Nanobody design against a phosphopantetheine-binding protein

The target is a phosphopantetheine-binding protein from Streptomyces lincolnensis, or possibly one domain of it. The site is a stretch of helices and connecting loops that mixes hydrophobic and charged side chains. The binder is a 116-residue nanobody, numbered sequentially rather than by an antibody scheme. All structures and changes in binding here are computed, not measured in the lab.

Target sequence: MDREFVEVVSSHLPFLNGRTLTASSSLRELGLDSMRSIDLLFALEDTFGASLPDEDLNDATFATAGSLWQALNAARTAAGAAGTAETAGSGT

Starting nanobody: QVQLVESGGGLVRTGGSLRLSCAASGSGVLILLTKWYRQAPGLQREWIATIGIFEETNYASSVEGRFTGSRENEETVYLYLNNLEPEDTAVYYCEVITRRSGRTYWGQGTQVTVSS

The predicted pose of the binder on its target:
Amino acid sequence: MDREFVEVVSSHLPFLNGRTLTASSSLRELGLDSMRSIDLLFALEDTFGASLPDEDLNDATFATAGSLWQALNAARTAAGAAGTAETAGSGT
Amino acid sequence: QVQLVESGGGLVRTGGSLRLSCAASGSGVLILLTKWYRQAPGLQREWIATIGIFEETNYASSVEGRFTGSRENEETVYLYLNNLEPEDTAVYYCEVITRRSGRTYWGQGTQVTVSS
Repeated sequence: MDREFVEVVSSHLPFLNGRTLTASSSLRELGLDSMRSIDLLFALEDTFGASLPDEDLNDATFATAGSLWQALNAARTAAGAAGTAETAGSGT
Repeated sequence: QVQLVESGGGLVRTGGSLRLSCAASGSGVLILLTKWYRQAPGLQREWIATIGIFEETNYASSVEGRFTGSRENEETVYLYLNNLEPEDTAVYYCEVITRRSGRTYWGQGTQVTVSS
């Protein structure tokens, strides 16, 4: 998982208590409630310049750090690589 | 533009039930989180329930076990009010956070009146 992703996610987990976040870490058990999940979503999208598809906004995506990273990275990769080329060439 | 419409209020006897609705209109917006509040005459607005896109739902102790929130769809949330008492008489408001802007929006409120 990306270091910046780990930092942002960790800052939203009240029960992490200095532990190392891993891909299998349960976000709900570490204190990520519904409001914090929404705050985290917007923080990650702002940080990485990507937007999760609405179909990924569910409990399964937010279950672990790994599942959230996979969804975010997939959205970032699809937008970032193509978007950089599209932005330079003007994509309407 | 996003507009909220609360509905489903009315006059009901003690022990009765109502279903309140909070609907976002204007465009195909996704509601991420809904908070329900109520304001009785002469009192401050009181939070009573939070319903989101996730399974976790929270209630104030004054309504827990009697009120149940649920998402109907991406644009509409219900609050079921059961076993109503006169002290539940208030204007009920919803406040939402939507996917589009992350901004909060408020409705105009819906009156609930519980007669003894």

At the start, the binder's CDR1 leucines meet target Met35, Ile38, Phe42 and Asp54. CDR2 lies along target Asp33 to Ser37 and Leu57 to Phe62, while CDR3 reaches from target Met35 to Glu45 and Asp54. Each design makes replacements in the incumbent, the best binder so far, and is compared with it.

L32V/E56L/I97L probably impairs binding. In CDR1, Val32 only grazes target Ile38 and Phe42, which leucine rested against. In CDR2, Leu56 touches target Ser34 but cannot make the glutamate's hydrogen bond to its backbone. In CDR3, residue 97 trades target Met35 for Phe42. The cost could lie in any of these changes.

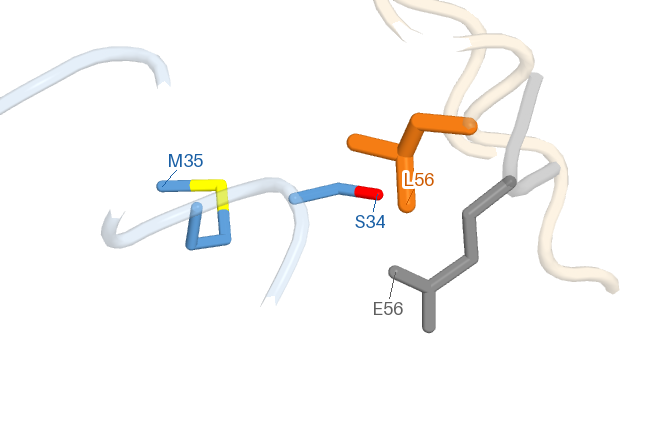
E56L near target Ser34 and Met35, with the old side chain in gray (old binder laid onto the new pose), the new one in orange and target residues in blue. Throughout, dashed lines are the polar contacts of just the one model drawn; only those that persist from model to model count as bonds in the text.

The predicted grip of the L32Y/L33Y/F54L variant on the target loosens greatly. No reliable pose emerges, so its contacts are unknown. The binder's leucines covered target Met35, Ile38 and Phe42, and two bulky tyrosines may not fit there, although the loss of the binder's Phe54 ring could also matter.

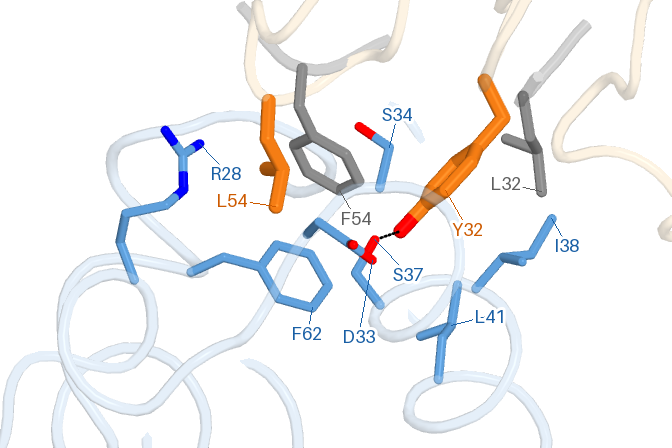
F54L and L32Y with target Ser34, Ser37, Ile38, Leu41 and Phe62.

With L33G/I97F in place, predicted binding is weaker than for the incumbent. Glycine gives up the leucine's contact with target Met35 and hardly reaches Ile38. The binder's Phe97 meets Met35 as isoleucine did, apparently without making up for the lost hydrophobic cover.

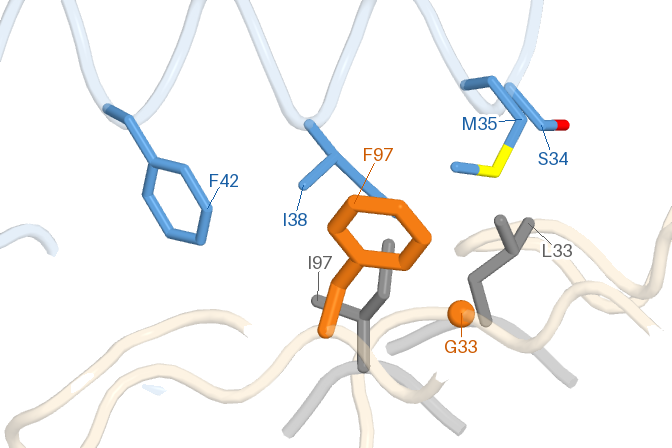
I97F and L33G with target Ser34, Met35, Ile38 and Phe42.

Incorporating L30G/F54Q/I97M is expected to reduce affinity sharply. The binder cannot be placed with confidence. Glycine removes the side chain that touched target Asp54, and polar glutamine replaces a ring that lay against target Ser37 and Phe62. Either is a plausible cause, and Met97 cannot be excluded.

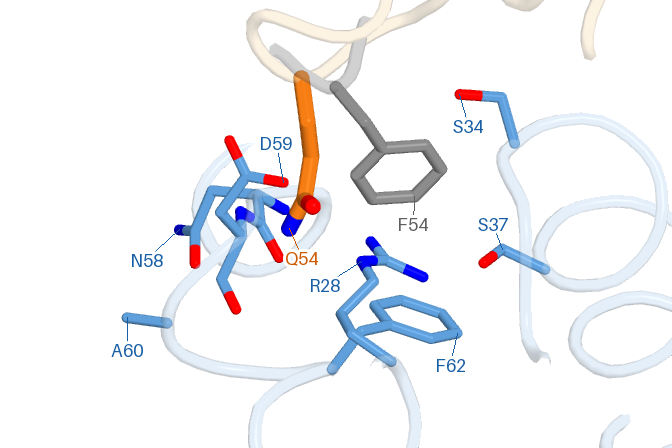
F54Q, laid onto the earlier pose, with target Ser34, Ser37, Asn58, Asp59 and Phe62.

As for L32V alone, the modelled binder ends up binding about as well as before. Valine keeps target Ile38 but lets go of Phe42, and the binder's Ile53 now also reaches Ile38. A smaller aliphatic residue seems adequate, which suggests that the earlier loss with L32V/E56L/I97L involved its other replacements. The incumbent stays.

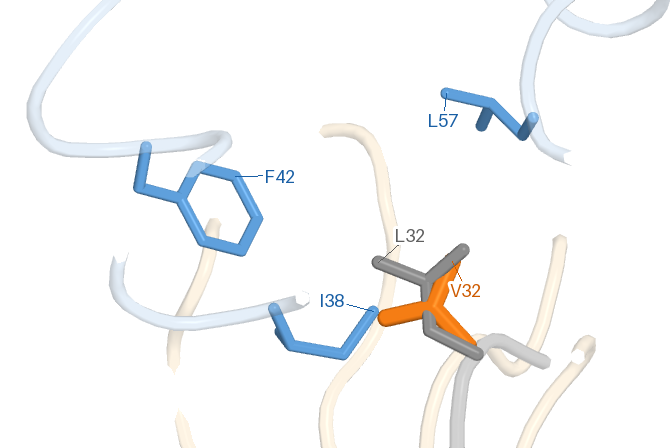
L32V with target Ile38, Phe42 and Leu57.

On this prediction, L32N would make binding much weaker. There is no trustworthy pose to inspect. Asparagine is close to leucine in size, so the likely problem is a polar amide facing the hydrophobic target residues Ile38 and Phe42.

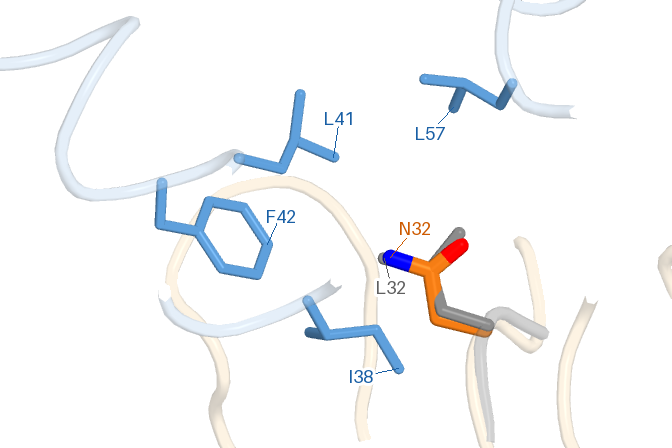
L32N, laid onto the earlier pose, with target Ile38, Leu41, Phe42 and Leu57.

L32P probably impairs binding severely. The pose is again uncertain. Proline is nonpolar like the tolerated valine, but it constrains the backbone and has no amide hydrogen, so it may distort CDR1 where the loop meets target Ile38 and Phe42.

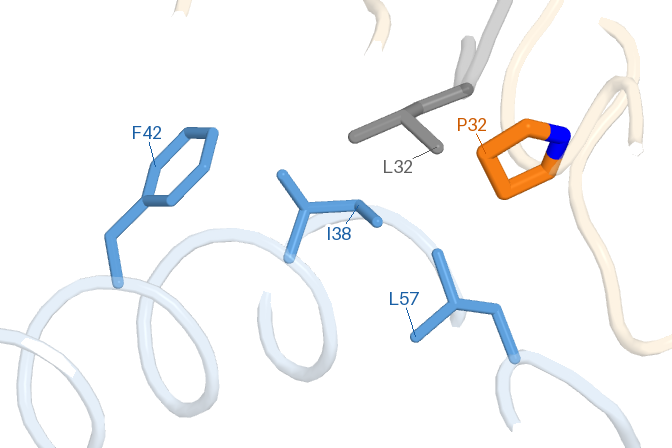
L32P with target Ile38, Phe42 and Leu57.

The modelled grip of the E55F variant on the target tightens. The CDR2 glutamate sat beside the like charge of target Asp59. Phenylalanine keeps the backbone hydrogen bond to Asp59 and spreads over target Arg28, Leu32, Asp33 and Phe62 too. Relief of repulsion and broader packing probably both help. This design becomes the incumbent.

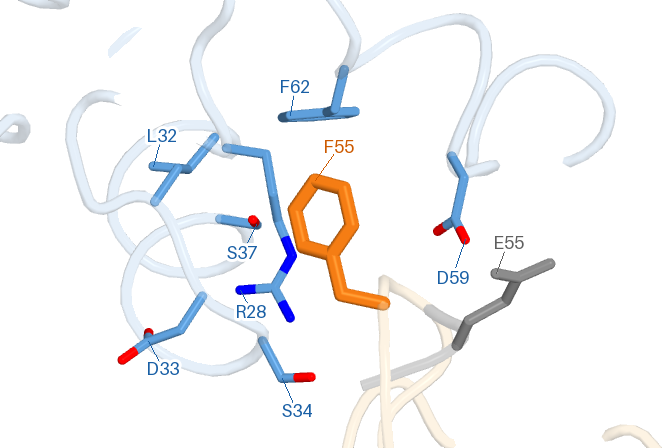
E55F with target Arg28, Leu32, Asp33, Asp59 and Phe62.

With F54I/I97T/G102R in place, predicted binding is stronger than for the incumbent. The binder's Ile54 keeps most of the ring's contacts, including target Leu57, Phe62 and a backbone hydrogen bond to Ser34. Thr97 touches target Phe42 instead of Met35, which the binder's Lys35 now meets. In CDR3, where glycine made no lasting contact, Arg102 lies against target Phe42 and forms salt bridges with Glu45 and Asp46. That pairing is an attractive explanation, though it is not tested alone. All three replacements are carried forward.

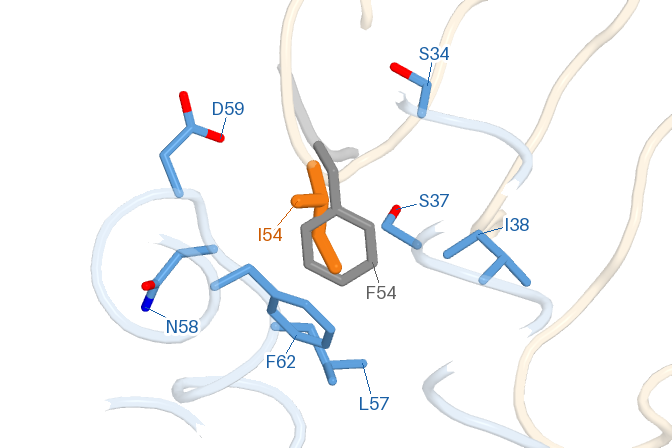
F54I with target Ser34, Ser37, Leu57, Asn58 and Phe62.

Incorporating F55Q/E56D/T97M is predicted to cut affinity heavily. Gln55 makes backbone hydrogen bonds but loses most of the ring's packing. The incumbent's Glu56 forms a salt bridge with target Arg28, whereas the shorter Asp56 misses it and sits near the like charge of target Asp33. Met97 still touches target Phe42, so the CDR2 changes look the likelier cause.

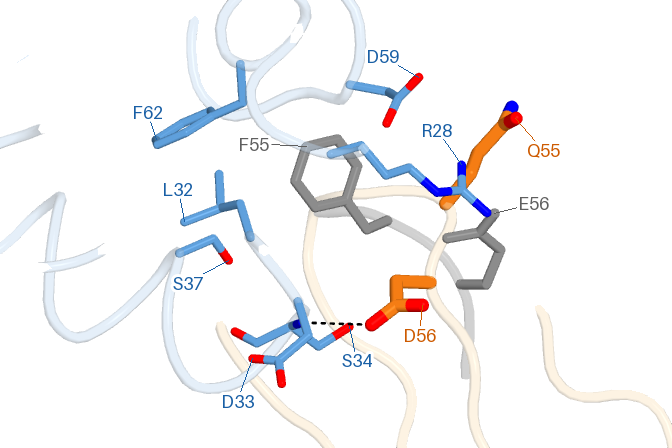
F55Q and E56D with target Arg28, Leu32, Asp33, Ser34, Asp59 and Phe62.

As for F55E/R102G, which restores two starting residues, the binder is predicted to bind far worse. Glu55 retains only target Asp59, Gly102 has no side chain to pair with target Glu45 and Asp46, and the binder's Ile54 slips off target Leu57 and Asn58. Ile54 and Thr97 thus appear unable to sustain the gains by themselves.

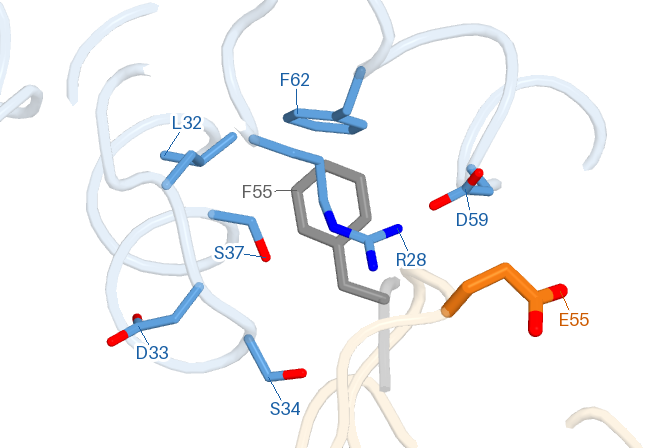
F55E with target Arg28, Leu32, Asp33, Asp59 and Phe62.

On this prediction, E56P/T97N would make binding much weaker. Pro56 touches target Arg28 but loses both the salt bridge and the backbone hydrogen bond to target Ser34, in keeping with proline's lack of a charge and an amide hydrogen. Asn97 leaves target Phe42 and only brushes Met35. Both changes may contribute.

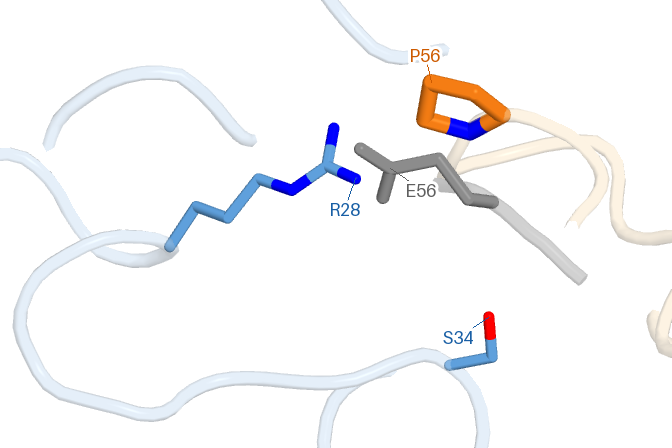
E56P with target Arg28 and Ser34.

R99I/R100H probably damages binding badly. The binder's Arg99 in CDR3 forms salt bridges with target Glu45 and Asp54, hydrogen bonds to Ser51 and the Leu52 backbone, and rests against Leu57. Isoleucine can supply none of the polar links and scarcely reaches the nearby hydrophobic residues. Binder position 100 has no stable contact before or after, which points to the loss of Arg99.

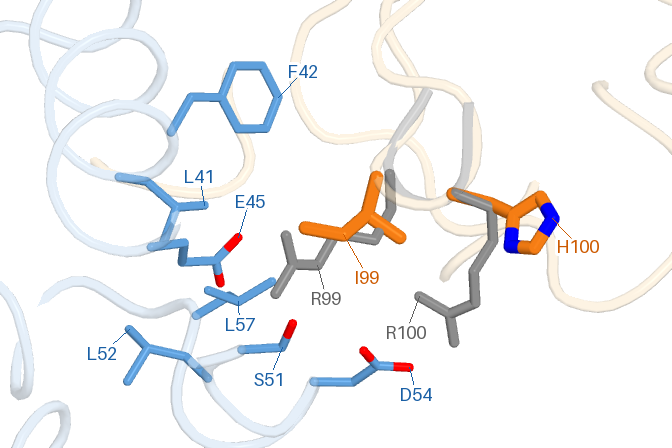
R99I and R100H with target Glu45, Ser51, Leu52, Asp54 and Leu57.

The computed grip of the R100K/R102I variant on the target loosens. Ile102 still meets target Phe42, but the salt bridges to Glu45 and Asp46 go, as does the hydrogen bond from binder Arg99 to target Ser51. Lys100 conserves the charge and stays clear of the target, so the result suggests that position 102 needs charge as well as packing.

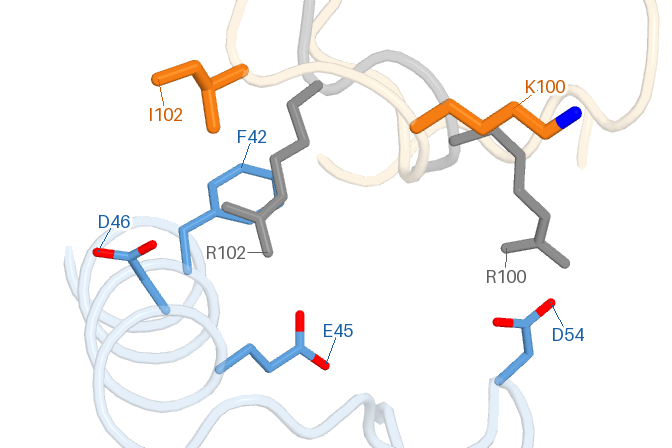
R102I and R100K with target Phe42, Glu45, Asp46 and Asp54.

With I54L/F55M/S101D in place, modelled binding is weaker than for the incumbent. Leu54 adds target Ile38 and Leu41, and the backbone hydrogen bond to Ser34 passes to Met55, which loses the ring's hold on target Asp59 and Phe62. Asp101 makes no persistent contact, but it adds negative charge to a loop facing acidic residues, and binder Arg99 loses its salt bridge with target Asp54. These effects cannot be separated.

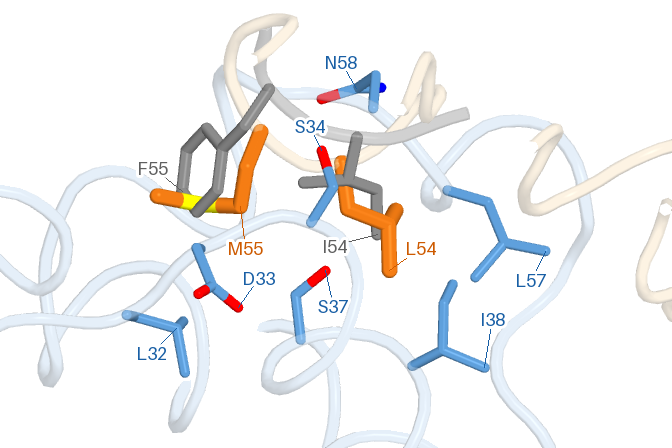
F55M and I54L with target Leu32, Asp33, Ser34, Ser37, Ile38 and Leu57.

Incorporating L30N/G52D/R99F is expected to lower affinity steeply. The pose shifts, and Asn30 keeps only a faint contact with target Asp54. Asp52 in CDR2 gains a hydrogen bond to target Ser34, but CDR1 loses contacts with Met35, Ile38 and Phe42. Phe99 retains target Leu57 and none of the arginine's polar partners, again suggesting that hydrophobic bulk is a poor substitute there.

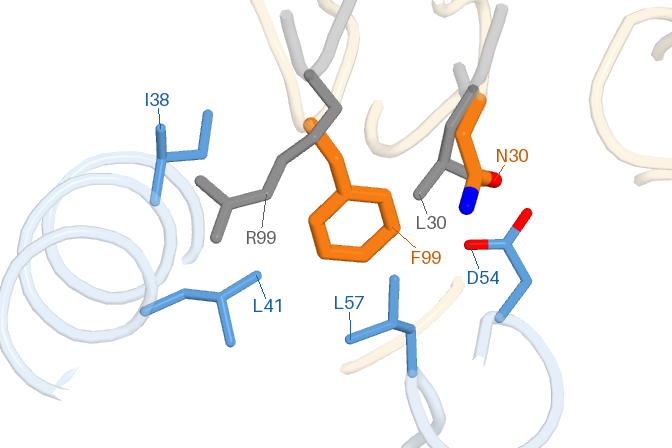
R99F and L30N with target Ile38, Leu41, Asp54 and Leu57, the old binder laid onto the new pose.

As for T57P/N58E, the binder is predicted to end up binding better. The contacts do not explain why. Position 57 in CDR2 stays off the target, and Glu58 lies closer against target Asp33 than asparagine did, despite the like charge. Proline might stiffen the loop usefully, but that is conjecture. Both replacements are kept.

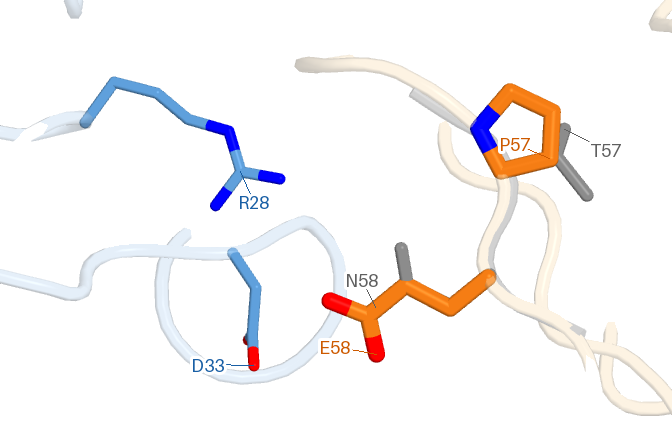
N58E and T57P with target Arg28 and Asp33.

This last design is the best overall. It carries F54I/E55F/T57P/N58E/I97T/G102R, has a confidently modelled interface, and is predicted to bind far better than the starting nanobody.

Final nanobody: QVQLVESGGGLVRTGGSLRLSCAASGSGVLILLTKWYRQAPGLQREWIATIGIIFEPEYASSVEGRFTGSRENEETVYLYLNNLEPEDTAVYYCEVTTRRSRRTYWGQGTQVTVSS

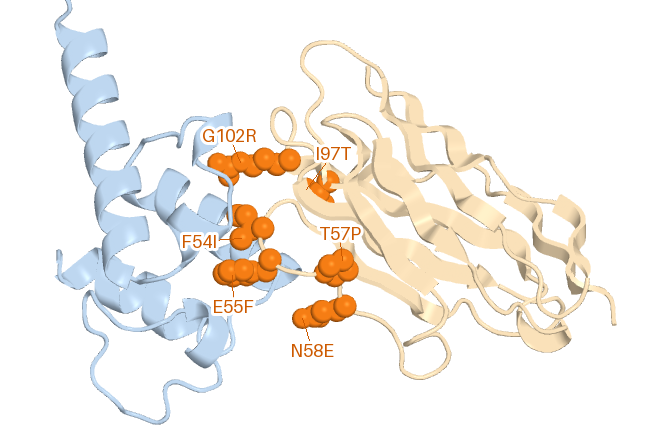
The final complex, with the target in pale blue, the binder in pale orange and side chains that differ from the start as orange spheres.

Against this target, the predictions favor a hydrophobic center with complementary charges on either side. Target Met35, Ile38 and Phe42 are best covered by aliphatic CDR1 residues, with leucine or valine at binder position 32 and leucine retained at 33. In CDR2, the favored arrangement is a hydrophobic residue at 54, phenylalanine at 55 reaching from target Arg28 to Phe62, and glutamate at 56 pairing with Arg28. In CDR3, arginines at 99 and 102 suit the target's acidic Glu45, Asp46 and Asp54.

The predictions disfavor asparagine or proline at binder position 32 and an acid at 55 beside target Asp59. On the less direct evidence of combined replacements, they also disfavor shrinking the binder's Leu33, replacing its Glu56, or exchanging either interface arginine for an uncharged residue.